# Designing a minibinder for a Parapedobacter tetratricopeptide repeat-containing protein

The target was a tetratricopeptide repeat-containing protein from Parapedobacter.

Target sequence: MAKKKIATSTRMEEARQLEKAGKHAEALKLYRTLTRGKRLNADAYNRMMVILRKQKQYKTELEVIRRAIAAAEAAEAANRKAIGERDRDSAALSRKLADSLGLLNDEGLPVYEDPQVTAWRKREAVVEKRIRSAGSRR

Starting binder sequence: SGKYEGFITIMLQILSTFFEKFIDANPGLSDQQVKDLRAARDRVQERALKLVQDVIDSGENPKVEDFDDAIEKIRDNAKSEALAVV

Predicted complex (target, then binder):
Amino acid sequence: MAKKKIATSTRMEEARQLEKAGKHAEALKLYRTLTRGKRLNADAYNRMMVILRKQKQYKTELEVIRRAIAAAEAAEAANRKAIGERDRDSAALSRKLADSLGLLNDEGLPVYEDPQVTAWRKREAVVEKRIRSAGSRR
Amino acid sequence: SGKYEGFITIMLQILSTFFEKFIDANPGLSDQQVKDLRAARDRVQERALKLVQDVIDSGENPKVEDFDDAIEKIRDNAKSEALAVV
């Protein structure tokens, strides 16, 4: 855990230095490698999105956004399953709070997500609209 | 404590979701009002952490029901802070 975390931090710094040096293709390649680990690396995804946005590579940015959302959804589903199986008191408290705020779905389960994922969904919609407008020329 | 870390993590996400849905439900908010709602979210989350931690720190191995008052206060604070911006 700590050893892997330290090595990931070092590779993230290498990618940031490549980005600062204007070596965007090399930075993107390294960031993409950093997104392939078992743990969600939101920072690597975010840096890729920033680079691609500045270069106006909107279709590629959209692909990255969708990969980030899918990775986050998979990580959250695994976390919710683990909590539900191993920590029933936390699940019960979470349901009580969500209920009090009107955030239960039709199955009586809490509706929530990481704010990072919410931001990615909003950016996804912006980029999708941008691509549609360019293609339609209207 | 470690026992309720799952709840704490989810609580922060529930509160964030509450504020983002409040923003989405109120079309016409200015950029400043959206910024203020997100600042309110941060204050509500910070207070919620303190309220929940106080229950955990009671030192008597708290049960789920021991959080009922804290949950009501968190709900009321979240609704009050959101409404105060609009």

All structures and effects described here were computed, not measured, and may not reflect real binding.

## The binder's N-terminal loop and first two helices

The first variant changed tyrosine 4 to tryptophan, in a binder loop where the tyrosine rested on the target's Asp89 and Leu93. The complex was predicted to form about as readily as before. Trp4 covered the same residues, so the larger ring apparently added little by itself. The starting design remained the current lead.

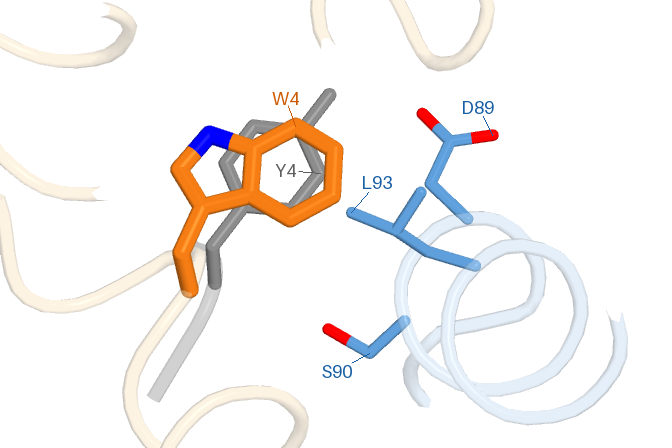
Tyrosine 4 to tryptophan beside the target's Asp89, Ser90 and Leu93, with the old side chain gray, the new one orange and target residues blue. In every panel, a dashed line is a polar contact in that particular model; the text counts only contacts that most of the models share.

Next, helix 1 of the binder took isoleucine 10 to alanine, leucine 15 to phenylalanine and phenylalanine 18 to leucine. Ile10 had packed against the target's Ile83, Ser94 and Tyr112, while Leu15 grazed its Leu101 and Phe18 lay against it. Predicted binding was much lower. Ala10 only brushed Ser94, Phe15 reached Leu97 and Leu101, and Leu18 met Leu101 and Leu103. The binder's Glu20 also lost its salt bridge to the target's Lys122. Redistributing bulk may have unsettled the helix, though no single change could be blamed.

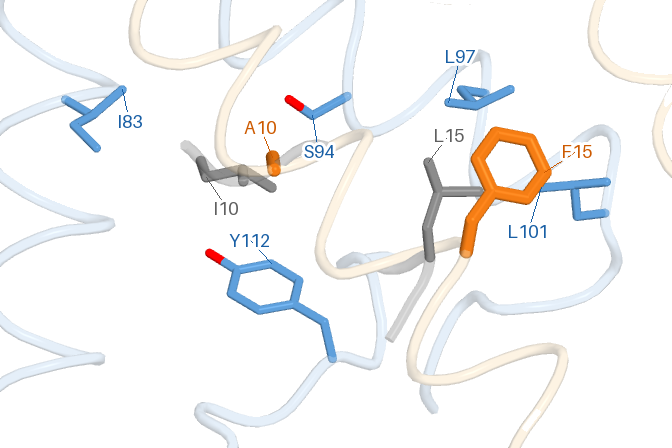
Isoleucine 10 to alanine and leucine 15 to phenylalanine, with the target's Ile83, Ser94, Leu97, Leu101 and Tyr112.

In helix 2, arginine 38 to tyrosine replaced a positive side chain that sat close to the target's positive Lys122. This variant was expected to bind more avidly and became the current lead. Tyr38 made only glancing contact with the lysine, so the gain probably came from relieving charge repulsion.

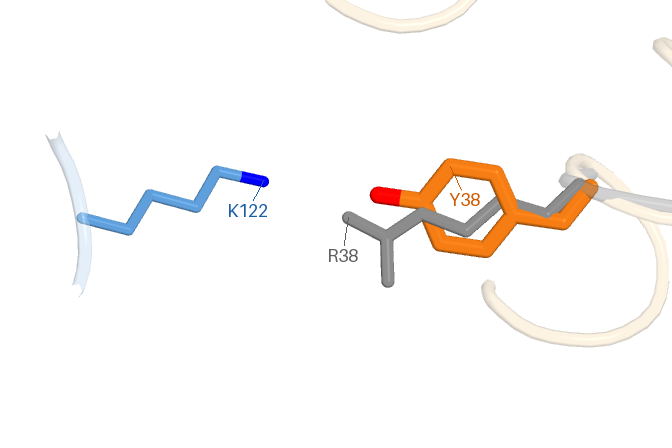
Arginine 38 to tyrosine near the target's Lys122.

## Around the target's Leu93 and Tyr112

Phenylalanine 7 to asparagine, in helix 1, came with valine 64 to phenylalanine, in helix 3. Phe7 had lain across the target's Ser90, Leu93, Ser94 and Leu97, with a backbone hydrogen bond to Ser90, and Val64 had touched its Asp89, Ala92, Leu93 and Lys96. Modelled binding went down. Asn7 hydrogen-bonded to both serines but left the leucines, Phe64 kept the valine's partners, and the binder's Lys3 lost its salt bridge to the target's Asp89. Either lost hydrophobic cover or extra bulk at position 64 could have been responsible.

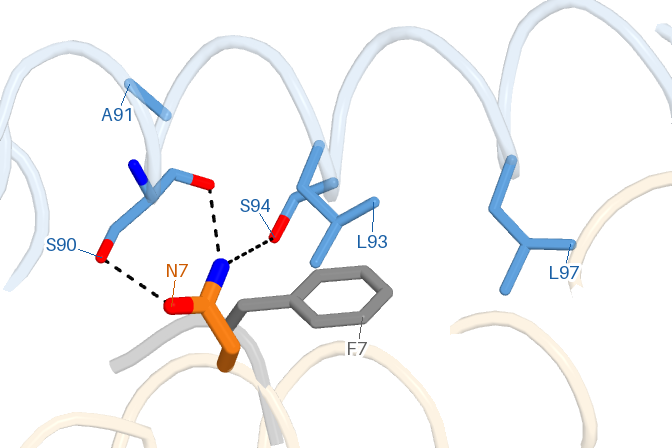
Phenylalanine 7 to asparagine among the target's Ser90, Leu93, Ser94 and Leu97.

Phenylalanine 7 to serine removed the same ring with no other change. The model predicted essentially unaltered binding, and the lead stood. Ser7 touched and hydrogen-bonded to the target's Ser90, while the binder's Ile71 picked up the target's Leu93. The ring thus seemed dispensable, which pointed to Phe64 or asparagine specifically in the previous loss.

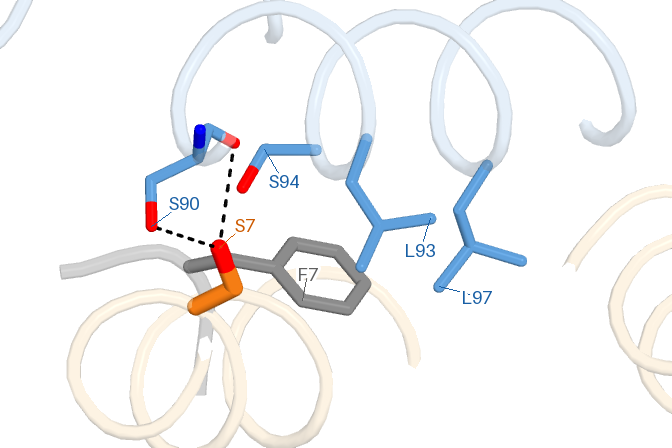
Phenylalanine 7 to serine with the target's Ser90, Leu93, Ser94 and Leu97.

Threonine 17 to valine was paired with isoleucine 71 to threonine. Thr17, in helix 1, had touched the target's Leu103 and Tyr112 and hydrogen-bonded to its Glu113 backbone; Ile71, in helix 3, had rested on its Lys96 and Leu97. The predicted effect on binding was negligible, and neither change was kept. Val17 retained the packing without the hydrogen bond, and Thr71 held only Leu97. Similar branched shapes may have sufficed, unless opposing effects cancelled.

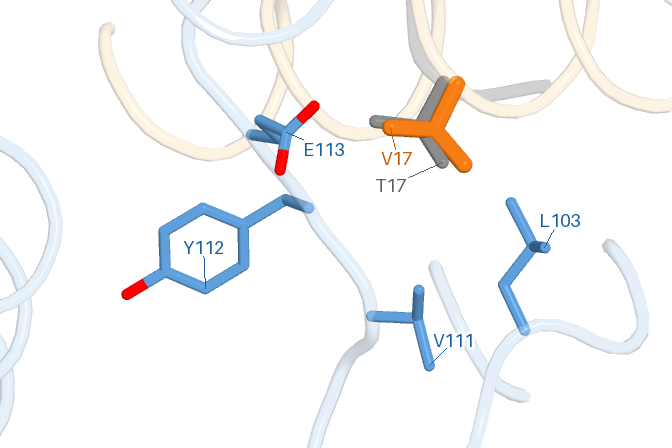
Threonine 17 to valine beside the target's Leu103, Val111, Tyr112 and Glu113.

## Along the binder's first helix

The next variant combined glycine 6 to arginine, glutamate 20 to lysine and, in helix 3, arginine 75 to isoleucine. Gly6 had scarcely reached the target's Ile83, Asp87 and Ser90. Glu20 had touched its Thr118 and paired with its Lys122, and Arg75 had lain on its Ser100 and Leu101. The complex was predicted to form less readily. Arg6 packed against Ile83 and Ile75 against Leu97 and Ser100, but Lys20 found no stable partner. Trading a salt bridge for a like charge near Lys122 was a plausible cause, though not an isolated one.

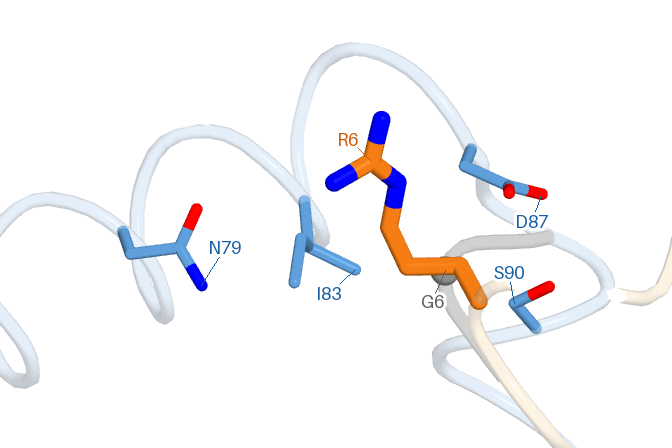
Glycine 6 to arginine near the target's Asn79, Ile83, Asp87 and Ser90.

Lysine 3 to arginine, isoleucine 14 to arginine and glutamate 65 to leucine followed. Lys3 had paired with the target's Asp89, Ile14 had nestled among its Ser94, Leu97, Ala98 and Tyr112, and Glu65, in helix 3, had skimmed its Lys96. Computed binding was far lower, and the model could not place the binder reliably. With no trustworthy contacts to inspect, the chemical suspect was Arg14, a long, charged residue in a largely hydrophobic site.

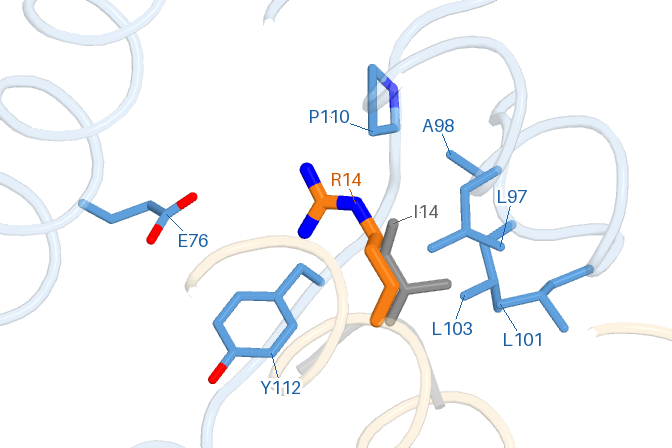
Isoleucine 14 to arginine with the target's Leu97, Ala98, Leu101, Leu103 and Tyr112.

Tyrosine 4 to tryptophan returned alongside glycine 6 to alanine and phenylalanine 7 to tyrosine. The old residues faced the target's Asp89 and Leu93, the edge of its Ile83, and its Ser90 to Leu97 stretch, respectively. This variant was predicted to bind more avidly, and it became the current lead. Trp4 kept its partners, Ala6 packed against Ile83, and Tyr7 covered Ser90, Leu93 and Ser94. Since Trp4 alone had been neutral, the gain probably involved Ala6, Tyr7 or the combination. Alanine also suits a helix better than glycine does.

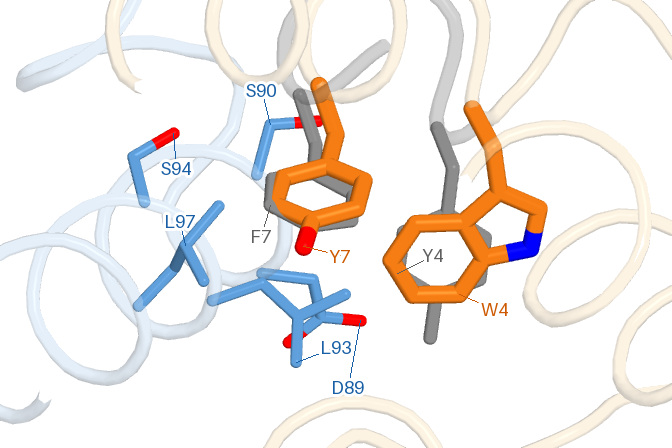
Phenylalanine 7 to tyrosine and tyrosine 4 to tryptophan, with the target's Asp89, Ser90, Leu93, Ser94 and Leu97.

Alanine 6 to leucine enlarged the residue on the target's Ile83, while isoleucine 74 to valine shortened a helix 3 residue just within reach of its Leu97. Predicted binding went down. Both new residues kept the same partners, and the binder's Lys79 gained contact with the target's Leu101, so the contacts did not explain the loss.

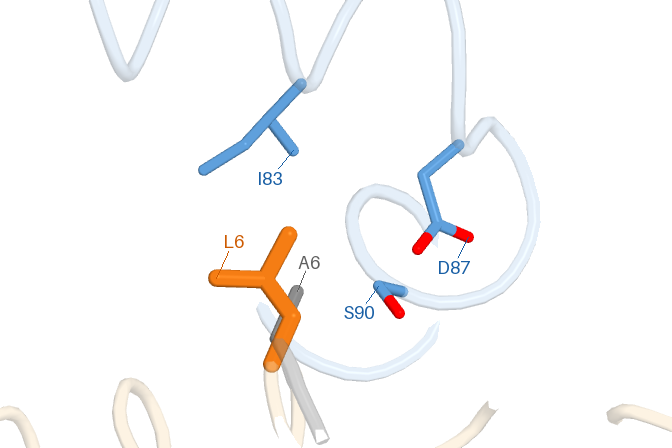
Alanine 6 to leucine beside the target's Ile83, Asp87 and Ser90.

Isoleucine 10 to leucine, methionine 11 to arginine and, in helix 3, phenylalanine 67 to glutamine altered residues lying on the target's Tyr112, Leu97 and Leu93, respectively. The model predicted severely impaired binding. Those contacts persisted, and Arg11 added hydrogen bonds to the target's Ser94 and Ser90 backbone. However, the binder shifted, its Lys3 lost the salt bridge and its Trp4 came off the target. Polar groups against the two leucines probably cost more than the hydrogen bonds returned.

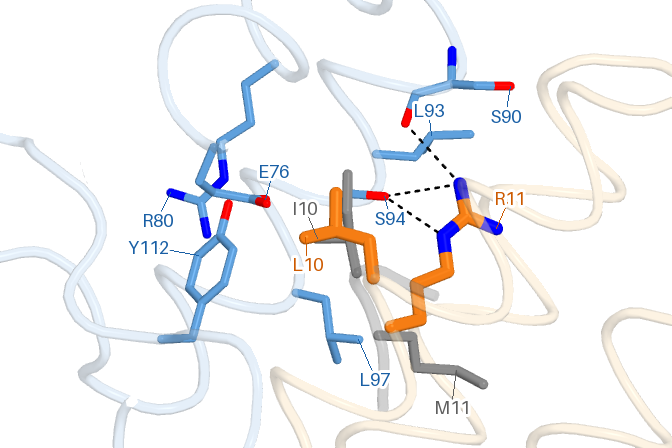
Isoleucine 10 to leucine and methionine 11 to arginine, with the target's Ser90, Leu93, Ser94, Leu97 and Tyr112.

Alanine 6 to asparagine was tried with glutamine 13 to tryptophan. Ala6 had touched the target's Ile83, and Gln13 had lain along its loop at Tyr112, Glu113 and Asp114. The predicted effect on binding was favorable, making this the current lead. Asn6 kept Ile83 and hydrogen-bonded to the target's Asp87, Trp13 extended the loop contact to Pro115, and a backbone hydrogen bond formed between the binder's Tyr7 and the target's Ser90. Either the polar contact or the broad ring could have helped.

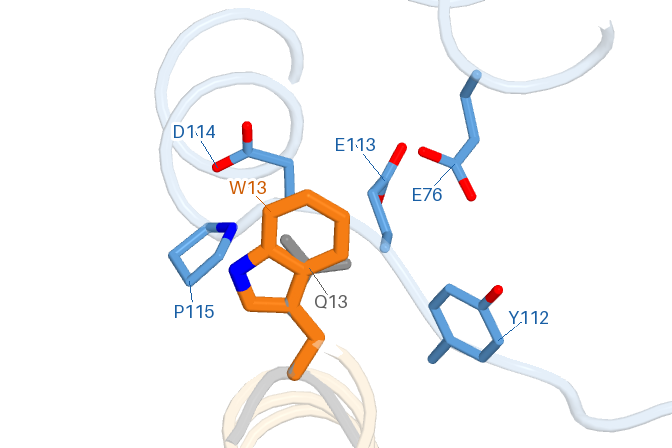
Glutamine 13 to tryptophan with the target's Glu76, Tyr112, Glu113, Asp114 and Pro115.

## The binder's third helix and the edges of the interface

Helix 3 then took valine 64 to glutamate, phenylalanine 67 to lysine and isoleucine 74 to methionine. Val64 had touched the target's Asp89, Leu93 and Lys96, Phe67 its Leu93, and Ile74, faintly, its Leu97. The complex was predicted to form far less readily, with no dependable binding orientation. Placing charges around Leu93, including a glutamate near Asp89, probably spoiled the hydrophobic patch and may have disturbed the binder's own core.

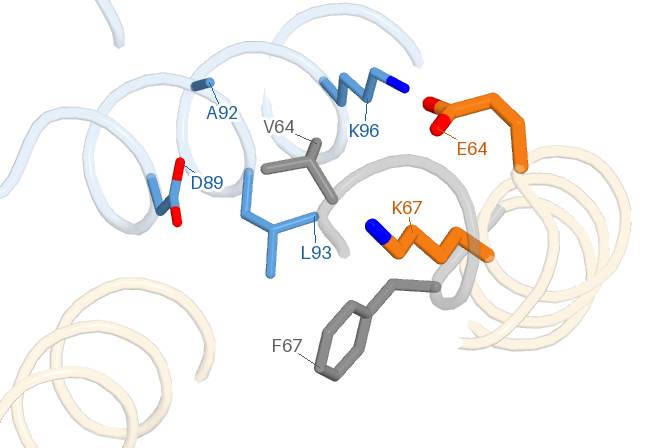
Valine 64 to glutamate and phenylalanine 67 to lysine, laid onto the earlier design's pose beside the target's Asp89, Ala92, Leu93 and Lys96.

Glutamate 65 to aspartate shortened a side chain that had only brushed the target's Lys96. Modelled binding was steady, and the change was not kept. Asp65 formed a salt bridge with that lysine, perhaps worth little because the binder's Asp68 already supplied one.

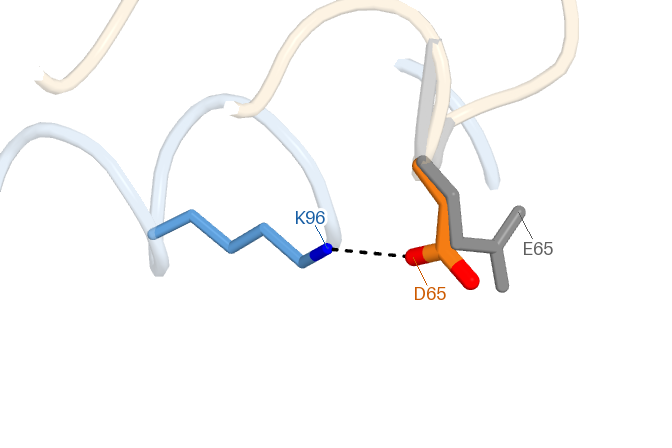
Glutamate 65 to aspartate next to the target's Lys96.

Another variant joined tryptophan 4 to serine, asparagine 6 to lysine and tyrosine 38 to glutamine. Trp4 had covered the target's Asp89 and Leu93, Asn6 had engaged its Ile83 and Asp87, and Tyr38 by now hydrogen-bonded to its Lys122. The variant was expected to bind less avidly than the current lead. Ser4 and Gln38 made no lasting contact, Lys6 kept only Ile83, and the binder's Lys3 lost its salt bridge. The cost may have been spread over both ends of the interface.

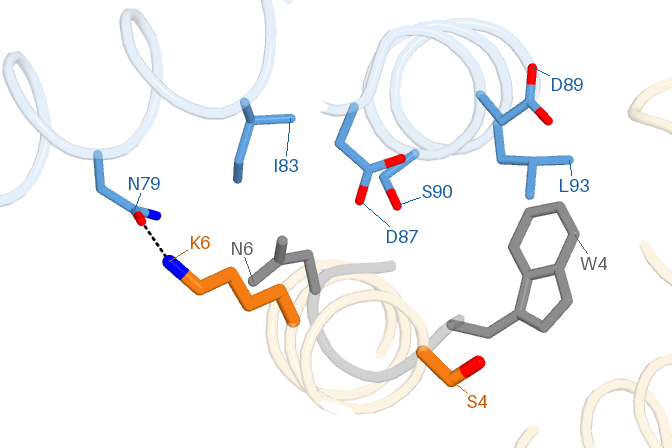
Asparagine 6 to lysine and tryptophan 4 to serine, with the target's Ile83, Asp87, Asp89, Ser90 and Leu93.

Asparagine 6 to isoleucine and tryptophan 13 to lysine replaced the residues that bonded to the target's Asp87 and spanned its Tyr112 to Pro115. Predicted binding went down. Ile6 touched the target's Ile83 and Ser90 without the hydrogen bond, and Lys13 left Pro115 but formed salt bridges with its Glu76 and Asp114. These charge pairs, probably exposed to water, did not appear to repay what the two changes removed.

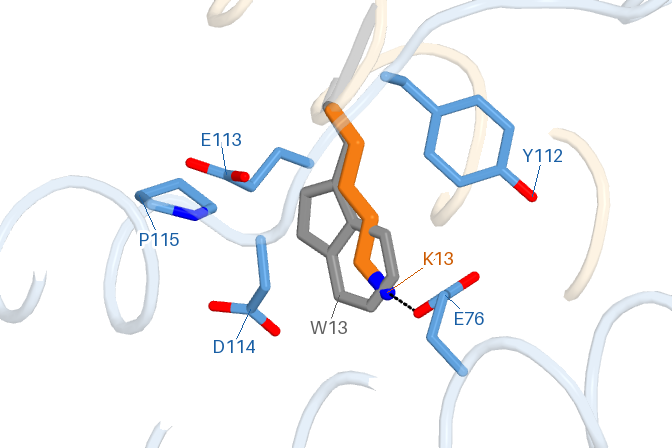
Tryptophan 13 to lysine among the target's Glu76, Tyr112, Glu113, Asp114 and Pro115.

Isoleucine 10 to alanine and glutamate 65 to leucine were then tried together. Ile10 now touched only the target's Tyr112, and Glu65 just reached its Lys96. The model predicted about the same binding, so the lead stood. Ala10 and Leu65 preserved those contacts. Both changes had appeared in heavy losses, which now seemed more attributable to their companions (Phe15 and Leu18, or Arg3 and Arg14), although the lead had changed since.

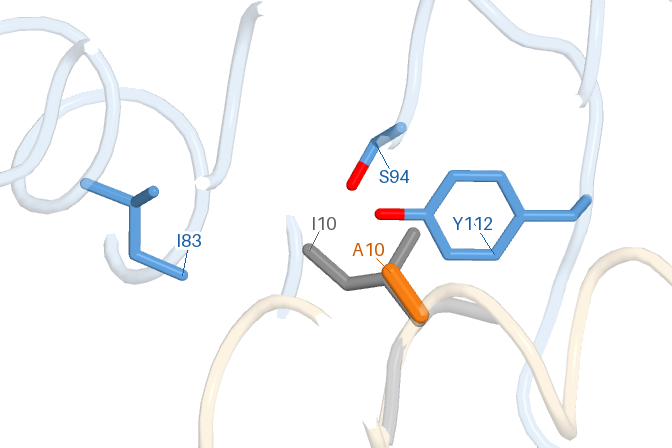
Isoleucine 10 to alanine with the target's Ile83, Ser94 and Tyr112.

Isoleucine 10 to serine, lysine 21 to valine and valine 64 to histidine altered residues touching the target's Tyr112, its Leu103, and its Asp89, Leu93 and Lys96, respectively. The predicted effect on binding was unfavorable. Ser10 kept Tyr112 and hydrogen-bonded to the target's Ser94, but Val21 nearly lost Leu103 and His64 held only Leu93. Given that position 10 had tolerated alanine, thinner packing at positions 21 and 64 was a reasonable, unproven explanation.

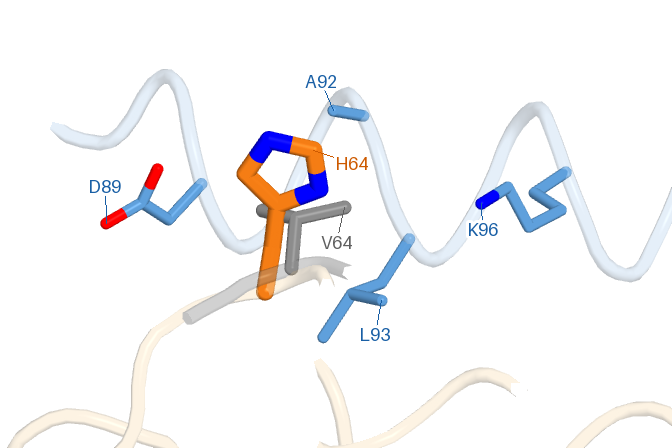
Valine 64 to histidine beside the target's Asp89, Ala92, Leu93 and Lys96.

## What the predictions favored

The best design was the lead that introduced Asn6 and Trp13, which also carried Trp4, Tyr7 and Tyr38. It was predicted to bind far better than the start, with a confidently modelled interface.

Final binder sequence: SGKWENYITIMLWILSTFFEKFIDANPGLSDQQVKDLYAARDRVQERALKLVQDVIDSGENPKVEDFDDAIEKIRDNAKSEALAVV

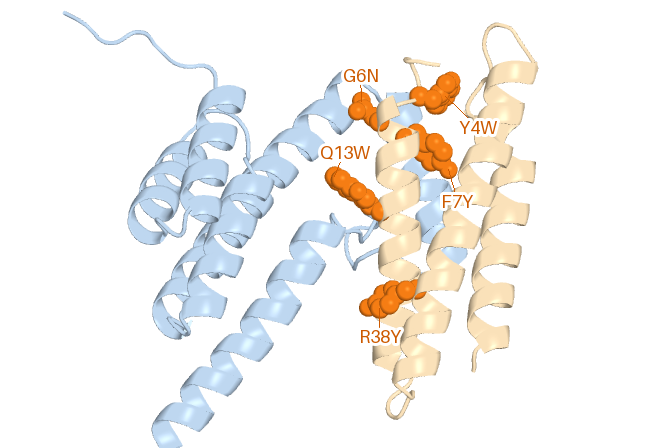
The whole final complex, with the target pale blue, the binder pale orange and the side chains that differ from the start as orange spheres.

The predictions favored a hydrophobic center, with the binder's Met11, Ile14, Phe18, Val64 and Phe67 covering the target's Leu93, Leu97, Ala98, Leu101 and Tyr112. Every variant that put a charge at binder position 11, 14, 64 or 67 fared far worse, and every replacement of Val64 accompanied a loss, though always alongside other changes.

At the edges, they favored an aromatic residue at binder position 4 over the target's Asp89 and Leu93, asparagine at 6 beside its Ile83 and Asp87, and tryptophan at 13 along its Tyr112 to Pro115. Tyrosine suited position 7, although positions 7, 10, 17, 65 and 71 each tolerated a substitution.

The best design paired its Lys3, Glu20 and Asp68 with the target's Asp89, Lys122 and Lys96, respectively, and the one gain from a single change came from replacing Arg38 with neutral tyrosine. Overall, the predictions argued against positive charge near the target's Lys122 and against giving up central hydrophobic packing for extra hydrogen bonds or salt bridges.